# Designing a minibinder against a fungal cytochrome b5 heme-binding protein

The target was a cytochrome b5 heme-binding domain-containing protein from fungi.

Target sequence: MSSNTQVYSTKEVETHTTEQSAWVIIEGNVYDVTDFLEDHPGGKEILLSNCGKDSTELFQEYHTKKILAKTAEPMKIGVIAADSKI

Starting binder sequence: SEEEEIREIIEFLRSMIERVRNGGDIEELRRELFGFLLDASYAMKNPEVRRYVREVVRLLDSQ

The two are predicted to dock like this:
């Protein structure tokens, strides 16, 4: 059952911007950061304002591969559909 | 003030560098940087902030 990866549209991800359900897109992967928000002491409001969006450029620009692999991977819930660029 | 916030961010990033160098908890430091990138995108306009972020990433990647 190697094909159980959930596939999302960018429109669906855009609706996940609340304390109850907060998602981000990085490098085609969808991460559920809802619980991470509760552990983040800074501005939860600021984090929420950046949810529902694609942060790939920022994470790629700073070569964050190990951070994504070690920190974000446990929060991964699926991938963006192949033609969701629009 | 914005200038004061940038200075505090740089101090935070410098503290992370020292903690990596002194054998701090690498998993915790990766989590802190991940949260920083999601939270402080406005500060990434500042070239000095960007330089410190690159150094933290390089150090954490060497672990």
């Amino acid at each position: 059952m190697s094909s159980n990866t959930q596939v999302y549209s960018t429109k669906e991800v855009e609706t996940h911007t609340t304390e109850q359900s907060a998602w981000v897109i990085i490098e085609g992967n969808v991460y559920d950061v809802t619980d991470f928000l509760e552990d983040h002491p800074g501005g939860k409001e600021i984090l929420l304002s950046n949810c529902g969006k694609d942060s790939t450029e920022l994470f790629q620009e700073y070569h964050t591969k190990k951070i994504l692999a070690k920190t974000a991977e446990p929060m991964k819930i699926g991938v963006i559909a192949a033609d969701s660029k629009i | 003030s914005e200038e004061e916030e940038i200075r505090e961010i740089i101090e935070f990033l410098r503290s992370m560098i020292e903690r990596v160098r002194n054998g701090g908890d690498i998993e915790e430091l990766r989590r802190e940087l991940f949260g920083f990138l999601l939270d402080a995108s406005y500060a990434m306009k500042n070239p000095e902030v960007r330089r410190y972020v690159r150094e933290v990433v390089r150090l954490l990647d060497s672990q």

All structures and binding changes described here were predicted by computer, not measured.

## The second and third helices

The first variant was D39M + V53I. Binder Asp39 had hydrogen-bonded to target His40 and rested against target Ile46 and Leu47, while binder Val53 touched target Tyr62. The pair was computed to be favorable and became the template, the design on which further swaps were made. Met39 gave up the histidine bond, kept the hydrophobic contacts and gained a backbone hydrogen bond with target Asn50; Ile53 stayed on Tyr62. Removing a charge beside nonpolar side chains may have helped, although neither swap was tested alone.

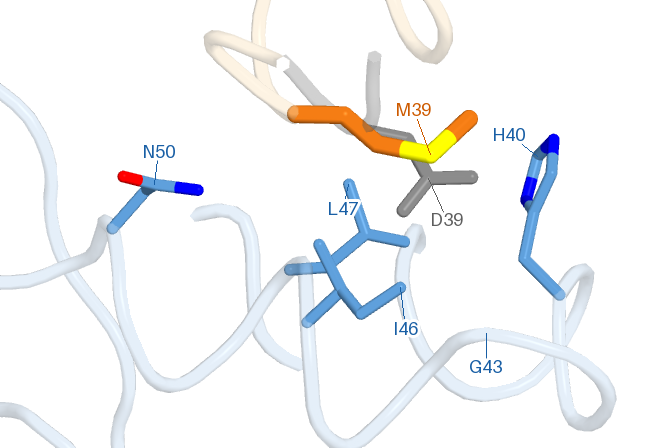
D39M near target His40, Ile46, Leu47 and Asn50, with the old side chain gray, the new one orange and target residues blue. Dashes in these pictures mark polar contacts in a single prediction; the text follows the consensus of the predictions, so the two can differ.

Next came R54S + S62E. Binder Arg54 had formed a salt bridge with target Glu61 and leaned on target Tyr62, whereas binder Ser62 had no consistent partner. Computed binding was about the same, and the template was kept. Ser54 only grazed Tyr62, and Glu62 found no steady contact. The salt bridge was apparently dispensable, as ion pairs exposed to water often are.

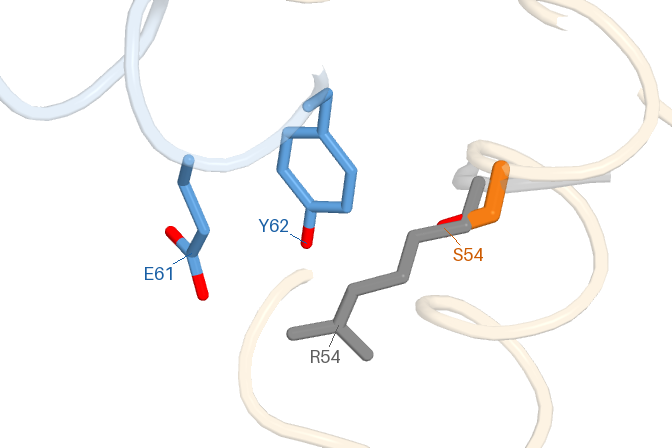
R54S beside target Glu61 and Tyr62.

In R30F + Y42P + D61N, binder Arg30 had lain against the similarly charged target Lys70. Binder Tyr42 had no regular contact, and binder Asp61 met target Lys66 through packing and a backbone hydrogen bond. This variant came out ahead in the prediction and became the template. Phe30 spread across target Lys66, Ile67 and Lys70, while Pro42 stayed off the interface. Asn61 kept the backbone bond and added a hydrogen bond to the backbone of target His63. Relief of charge repulsion, ring packing along the lysines' carbon chains and the new bond could all have contributed.

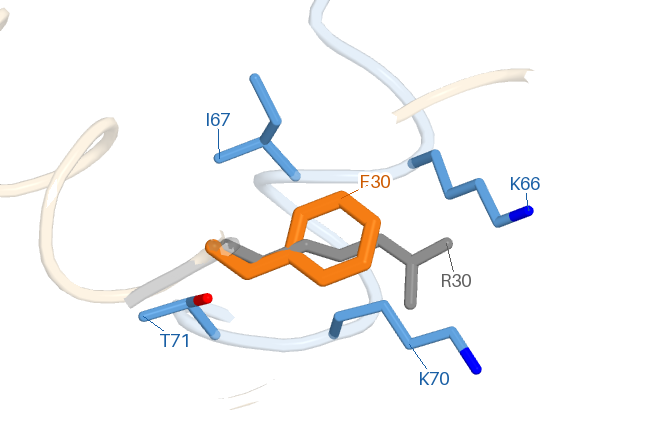
R30F with target Lys66, Ile67, Lys70 and Thr71.

F30W + R31A altered that ring and its neighbor. Binder Phe30 had covered target Lys66, Ile67 and Lys70, and binder Arg31 had touched target Phe36, His40 and Thr71, hydrogen-bonding to the histidine. Computed binding went down. Trp30 retained the same partners, but Ala31 scarcely reached those of the arginine. The shortened side chain was the more visible cause, though a cost from the larger ring could not be excluded.

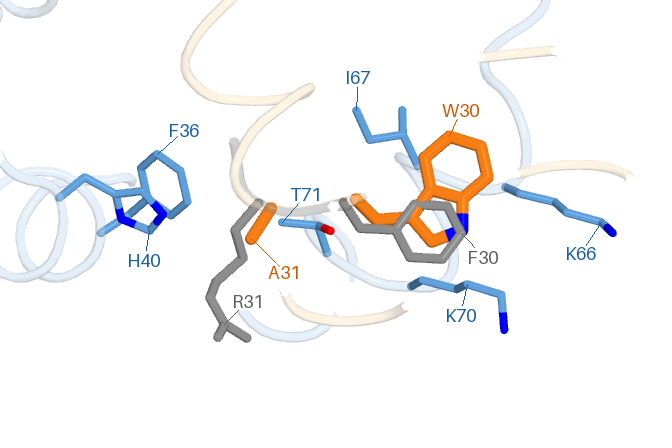
F30W + R31A among target Phe36, His40, Lys66, Ile67, Lys70 and Thr71.

The swaps L33M + M39S replaced binder Leu33, which touched target Ile67, and binder Met39, which lay on target Ile46 and Leu47 and had a backbone bond with target Asn50. They were predicted to be helpful, and both were carried into the template. Met33 still met Ile67, now joined by binder Leu60, while Ser39 kept only the backbone bond. Hydrophobic bulk therefore seemed unnecessary at position 39, and flexible methionine may have improved the fit around Ile67.

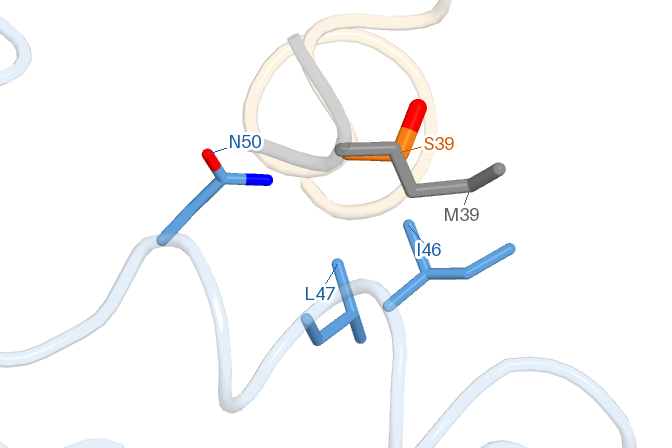
M39S beside target Ile46, Leu47 and Asn50.

## The hydrophobic face of the second helix

M33E + S62A changed binder Met33, on target Ile67, and binder Ser62, which just brushed target Lys66. Computed binding fell sharply. The binder could not be placed reliably, so there were no new contacts to read. A plausible cause was the cost of stripping water from a glutamate to set it against a nonpolar isoleucine.

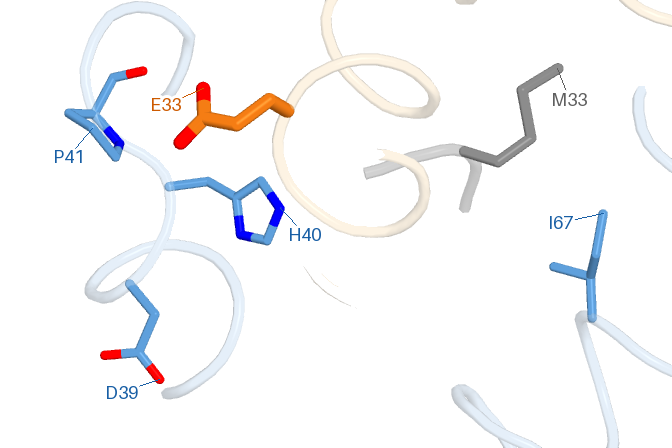
M33E laid onto the template's pose, with target Asp39, His40, Pro41 and Ile67.

In F30I + G35N, binder Phe30 had spanned target Lys66, Ile67 and Lys70, and binder Gly35 had made only glancing contact with target Phe36 and Leu47. The combination was computed to be strongly unfavorable. Ile30 lost Lys66, and Asn35 pressed against target Phe36, His40 and Leu47. Elsewhere, the template's salt bridge from binder Arg31 to target Asp39 disappeared, as did contacts of binder Phe34 with target Val33 and binder Leu37 with target Tyr62. A side chain in place of glycine may have kept the helix from seating closely.

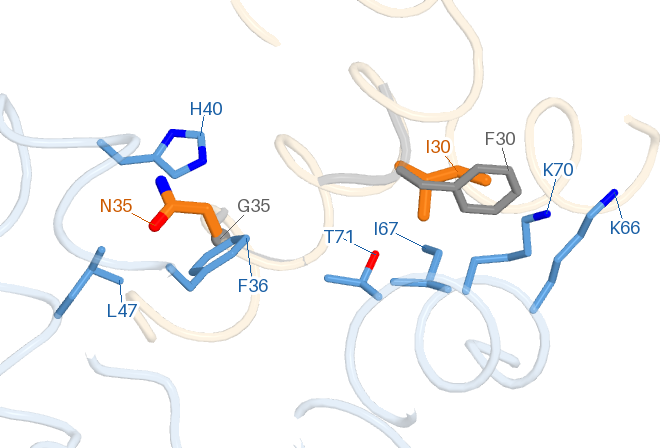
F30I + G35N with target Phe36, His40, Leu47, Lys66, Ile67 and Lys70.

The next variant was M33Y + F34W + N61Y. Binder Phe34 had occupied a pocket lined by target Ile26, Val33, Phe36, Phe59, Ile67, Leu68, Thr71, Ala72 and Met75. Binder Met33 touched target Ile67, and binder Asn61 bonded with target His63 and Lys66. The variant came out far behind in the prediction, without a dependable bound structure. Tryptophan may have overfilled the pocket, although either tyrosine could also have caused crowding.

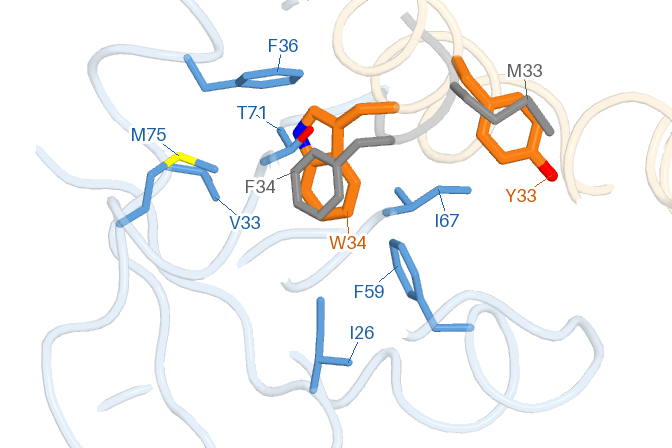
F34W + M33Y laid onto the template's pose, amid target Ile26, Val33, Phe36, Phe59, Ile67, Thr71 and Met75.

F30Y + L38Y replaced binder Phe30, on target Lys66, Ile67 and Lys70, and binder Leu38, which nestled against target Val24, Leu47 and Phe59 and had a backbone bond with target Asn50. These swaps were expected to hurt binding considerably. Both tyrosines kept the old partners, and Tyr38 added packing on target Asn50 and Cys51 and hydrogen bonds to the backbones of Leu47 and Cys51. However, binder Phe34 lost target Val33 and Ile67. The added contacts did not explain the decline; perhaps the bulkier Tyr38 shifted Phe34 in its pocket.

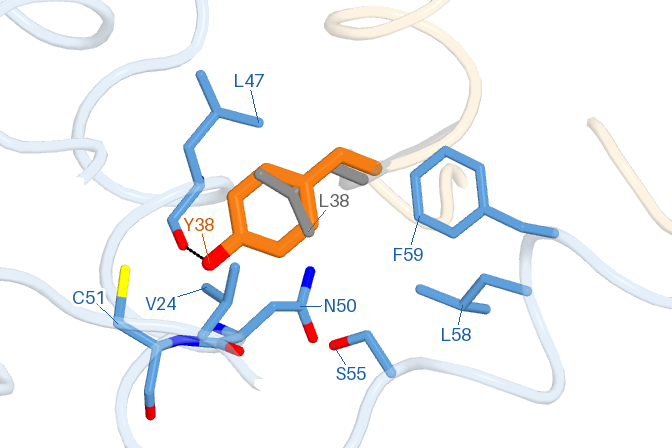
L38Y among target Val24, Leu47, Asn50, Cys51 and Phe59.

I26L + F30R involved binder Ile26, which had no lasting target contact, and binder Phe30, on target Lys66, Ile67 and Lys70. The pair was predicted to be very harmful, and the binder's position became uncertain. Arginine presumably restored repulsion with the lysines. Earlier designs had formed a predicted interface with Arg30, however, so an effect of Leu26 on the binder's own packing was also possible.

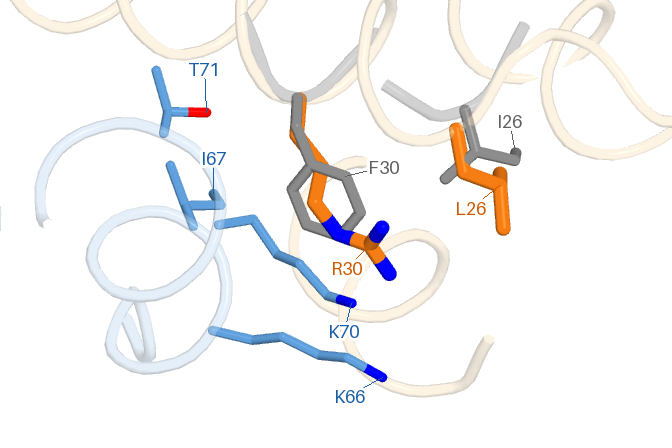
F30R + I26L laid onto the template's pose, near target Lys66, Ile67, Lys70 and Thr71.

## The third helix and the target's Tyr62 loop

In V57N + Q63D, binder Val57 had rested on target His63, and the binder's terminal Gln63 had lightly touched target Lys66. Computed binding dropped steeply. Asn57 only skimmed target Tyr62, Thr64 and Ile67, Asp63 remained marginal, and binder Phe34 lost target Leu68. A small hydrophobic contact had apparently been traded for an amide with no good partner.

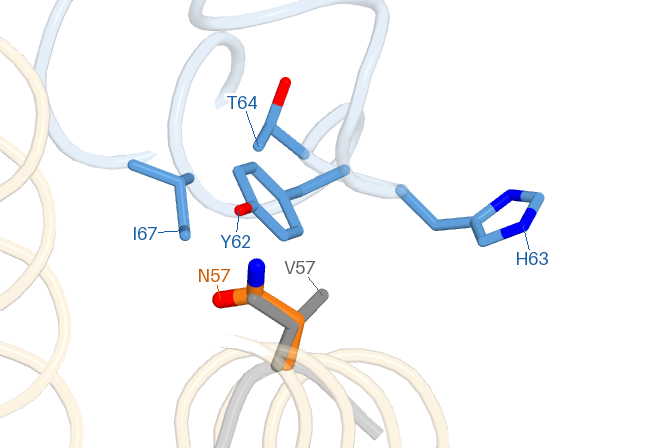
V57N beside target Tyr62, His63, Thr64 and Ile67.

I53M + V57Q exchanged binder Ile53, on target Tyr62, and binder Val57, on target His63. The result was computed to be highly unfavorable. Met53 stayed on Tyr62, Gln57 hydrogen-bonded to the backbones of Tyr62 and His63, and binder Arg50 gained a hydrogen bond to Tyr62. Meanwhile, binder Phe34 lost target Leu68 and binder Leu60 lost target Ile67. Taken with the previous variant, this suggested that a polar residue at position 57 disturbed nonpolar packing, even when it found hydrogen bonds.

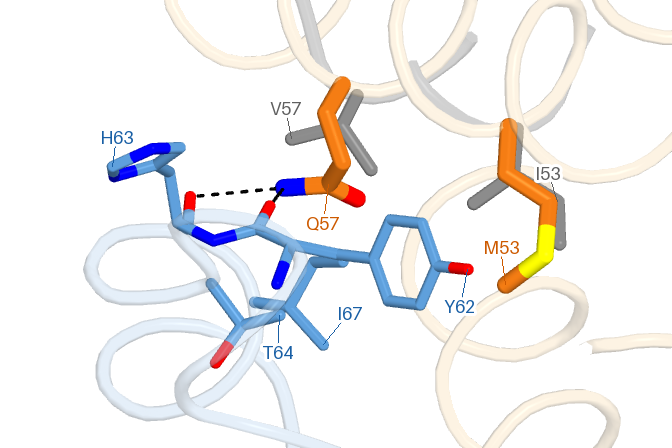
V57Q + I53M with target Tyr62, His63, Thr64 and Ile67.

## The rim and the central pocket

F30N + R50K + N61S acted on the rim. Binder Phe30 had covered target Lys66, Ile67 and Lys70, binder Arg50 had paired with target Glu61, and binder Asn61 had bonded with target His63 and Lys66. The variant came out behind in the prediction. Lys50 preserved the salt bridge, but Asn30 made only faint contact and Ser61 lost the His63 bond. Target Ile67 gained binder Val57 but lost binder Phe34. The missing ring and hydrogen bond were both plausible causes.

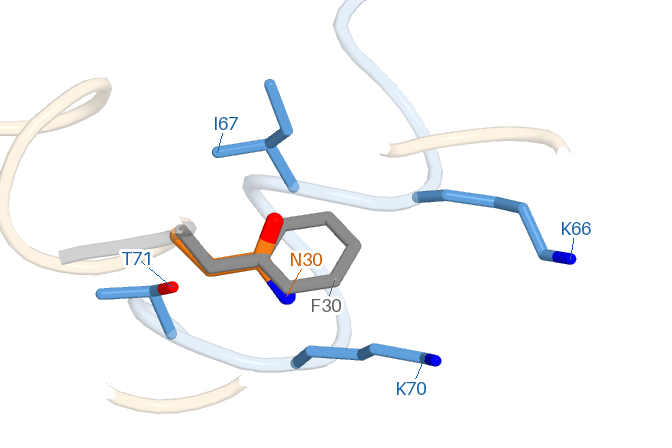
F30N near target Lys66, Ile67, Lys70 and Thr71.

Before M33V + L37Q + A40L, binder Met33 had touched target Ile67, binder Leu37 had lain against target Phe59 and Tyr62, and binder Ala40 had met target Leu58. The set was expected to hurt binding greatly. Val33 held Ile67, while Gln37 kept Phe59, left Tyr62 and bonded to the backbone of Leu58. Leu40 lost Leu58 and made a backbone bond with target Asn50, as binder Ser39 lost its own. A polar group among aromatic rings, or extra bulk in the loop, may have displaced this end of the helix.

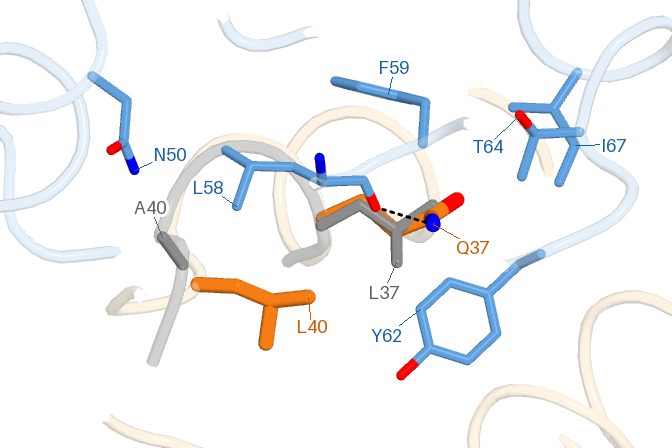
L37Q + A40L with target Asn50, Leu58, Phe59 and Tyr62.

F34V + R50F + N61V changed binder Phe34 in the pocket, binder Arg50 opposite target Glu61, and binder Asn61 beside target His63 and Lys66. Computed binding went far down, and no trustworthy arrangement of the complex emerged. Valine was probably too small for the pocket, but the other swaps also removed groups that had made polar contacts.

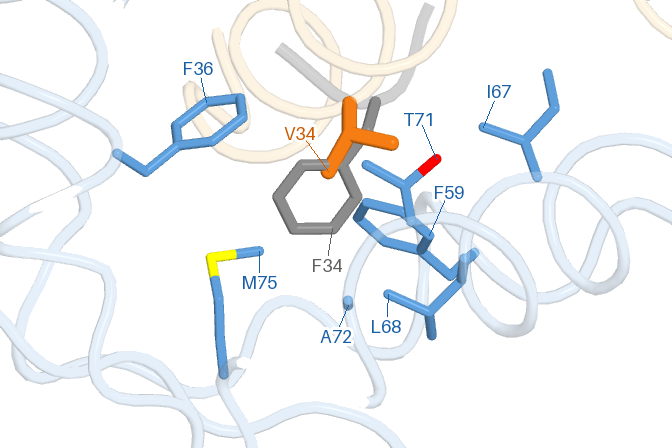
F34V amid target Phe36, Phe59, Ile67, Leu68, Thr71, Ala72 and Met75.

In M44T + N61Q + Q63E, binder Asn61 had bonded with target His63 and Lys66. Binder Met44 had only brushed target Leu58 and Tyr62, as binder Gln63 had target Lys66. The swaps were predicted to be very harmful. Gln61 nevertheless bonded to the backbones of target His63, Lys66 and Ile67, and Thr44 and Glu63 stayed peripheral. Binder Val57 moved from His63 to target Tyr62, Thr64 and Ile67, and binder Phe34 lost Ile67. These shifts hinted at a repositioned helix but did not clearly account for so large a loss.

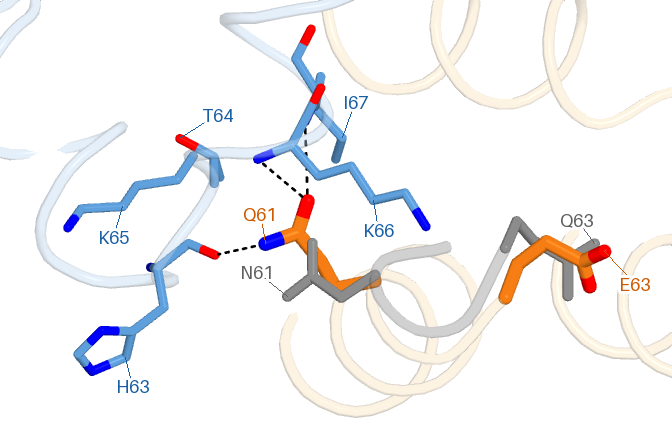
N61Q + Q63E beside target His63, Thr64, Lys65, Lys66 and Ile67.

F30N + R31M replaced binder Phe30, on target Lys66, Ile67 and Lys70, and binder Arg31, which lay on target Phe36 and His40 and formed a salt bridge with target Asp39. The pair was computed to be unfavorable. Asn30 again hardly reached the target, and Met31 touched target Phe36 and Thr71 without the salt bridge. Both Asn30 variants separated binder Phe34 from Ile67, suggesting that the ring at position 30 helped to steady that region.

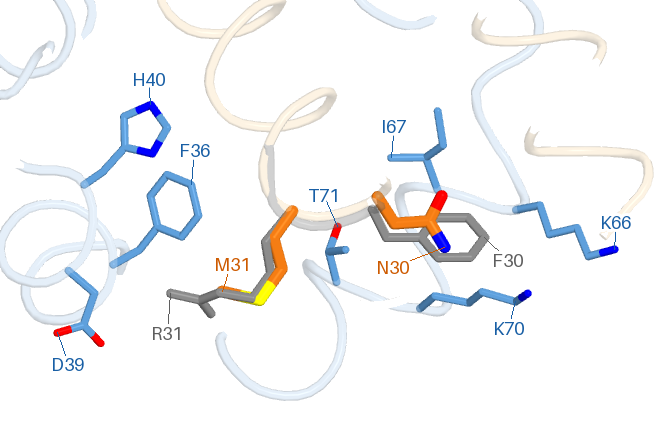
R31M + F30N with target Phe36, Asp39, His40, Ile67, Lys70 and Thr71.

In F34R + L38I + R50K, binder Phe34 had filled the pocket, binder Leu38 had met target Val24, Leu47 and Phe59, and binder Arg50 had paired with target Glu61. This variant came out far behind in the prediction and could not be positioned with confidence. Because Lys50 had earlier kept its salt bridge, a charge in the nonpolar pocket was the likelier cause, with the branched Ile38 possibly adding to it.

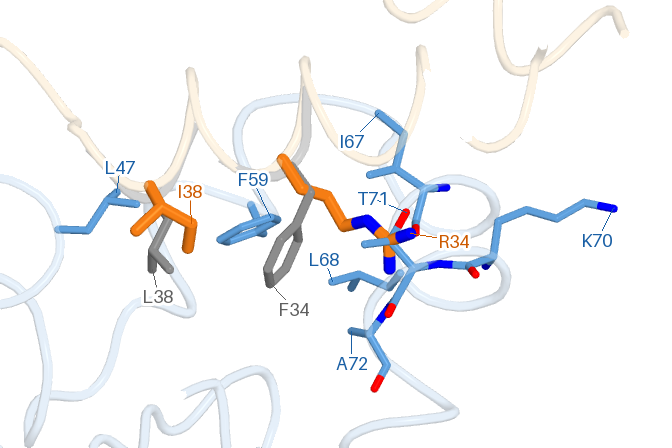
F34R + L38I laid onto the template's pose, with target Leu47, Phe59, Ile67, Leu68, Thr71 and Ala72.

## The whole interface

The best design carried R30F + L33M + D39S + Y42P + V53I + D61N. It came out far ahead of the start in the prediction, and its interface was modelled with confidence.

Final binder sequence: SEEEEIREIIEFLRSMIERVRNGGDIEELFREMFGFLLSASPAMKNPEVRRYIREVVRLLNSQ

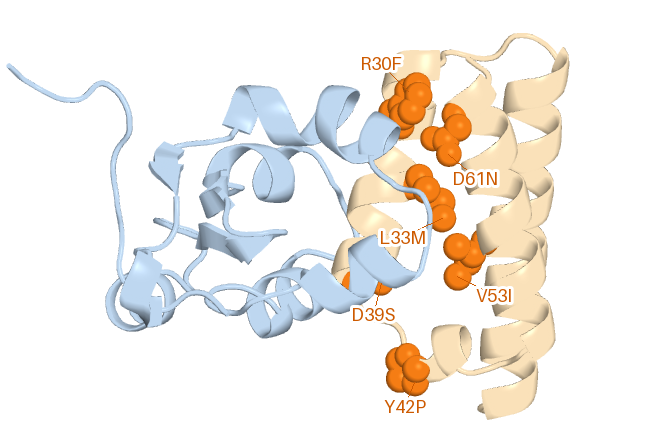
The final complex, with the target pale blue, the binder pale orange and side chains that differ from the start as orange spheres.

Since swaps always came in groups, the preferences of individual positions remained inferences. The predictions favored a close-fitting hydrophobic center: binder Phe34 in the pocket around target Phe36, Phe59 and Ile67, binder Leu37 and Leu38 on target Phe59, and binder Met33 on target Ile67. Small residues suited the adjoining binder positions Gly35, Ser39 and Ala40.

At the rim, they favored binder Phe30 across target Lys66 and Lys70, and binder Arg31 near target Asp39 and His40. On the third helix, they favored nonpolar Ile53 and Val57 against target Tyr62 and His63, with binder Asn61 bonding to the target backbone. Binder Arg54 appeared replaceable.

The predictions disfavored variants with a larger, smaller or charged side chain at binder position 34, charged or polar ones at 33, 37 or 57, added bulk at 35, 38 or 40, or a positive charge at 30. Extra hydrogen bonds did not rescue computed binding when the packing around binder Phe34 had loosened.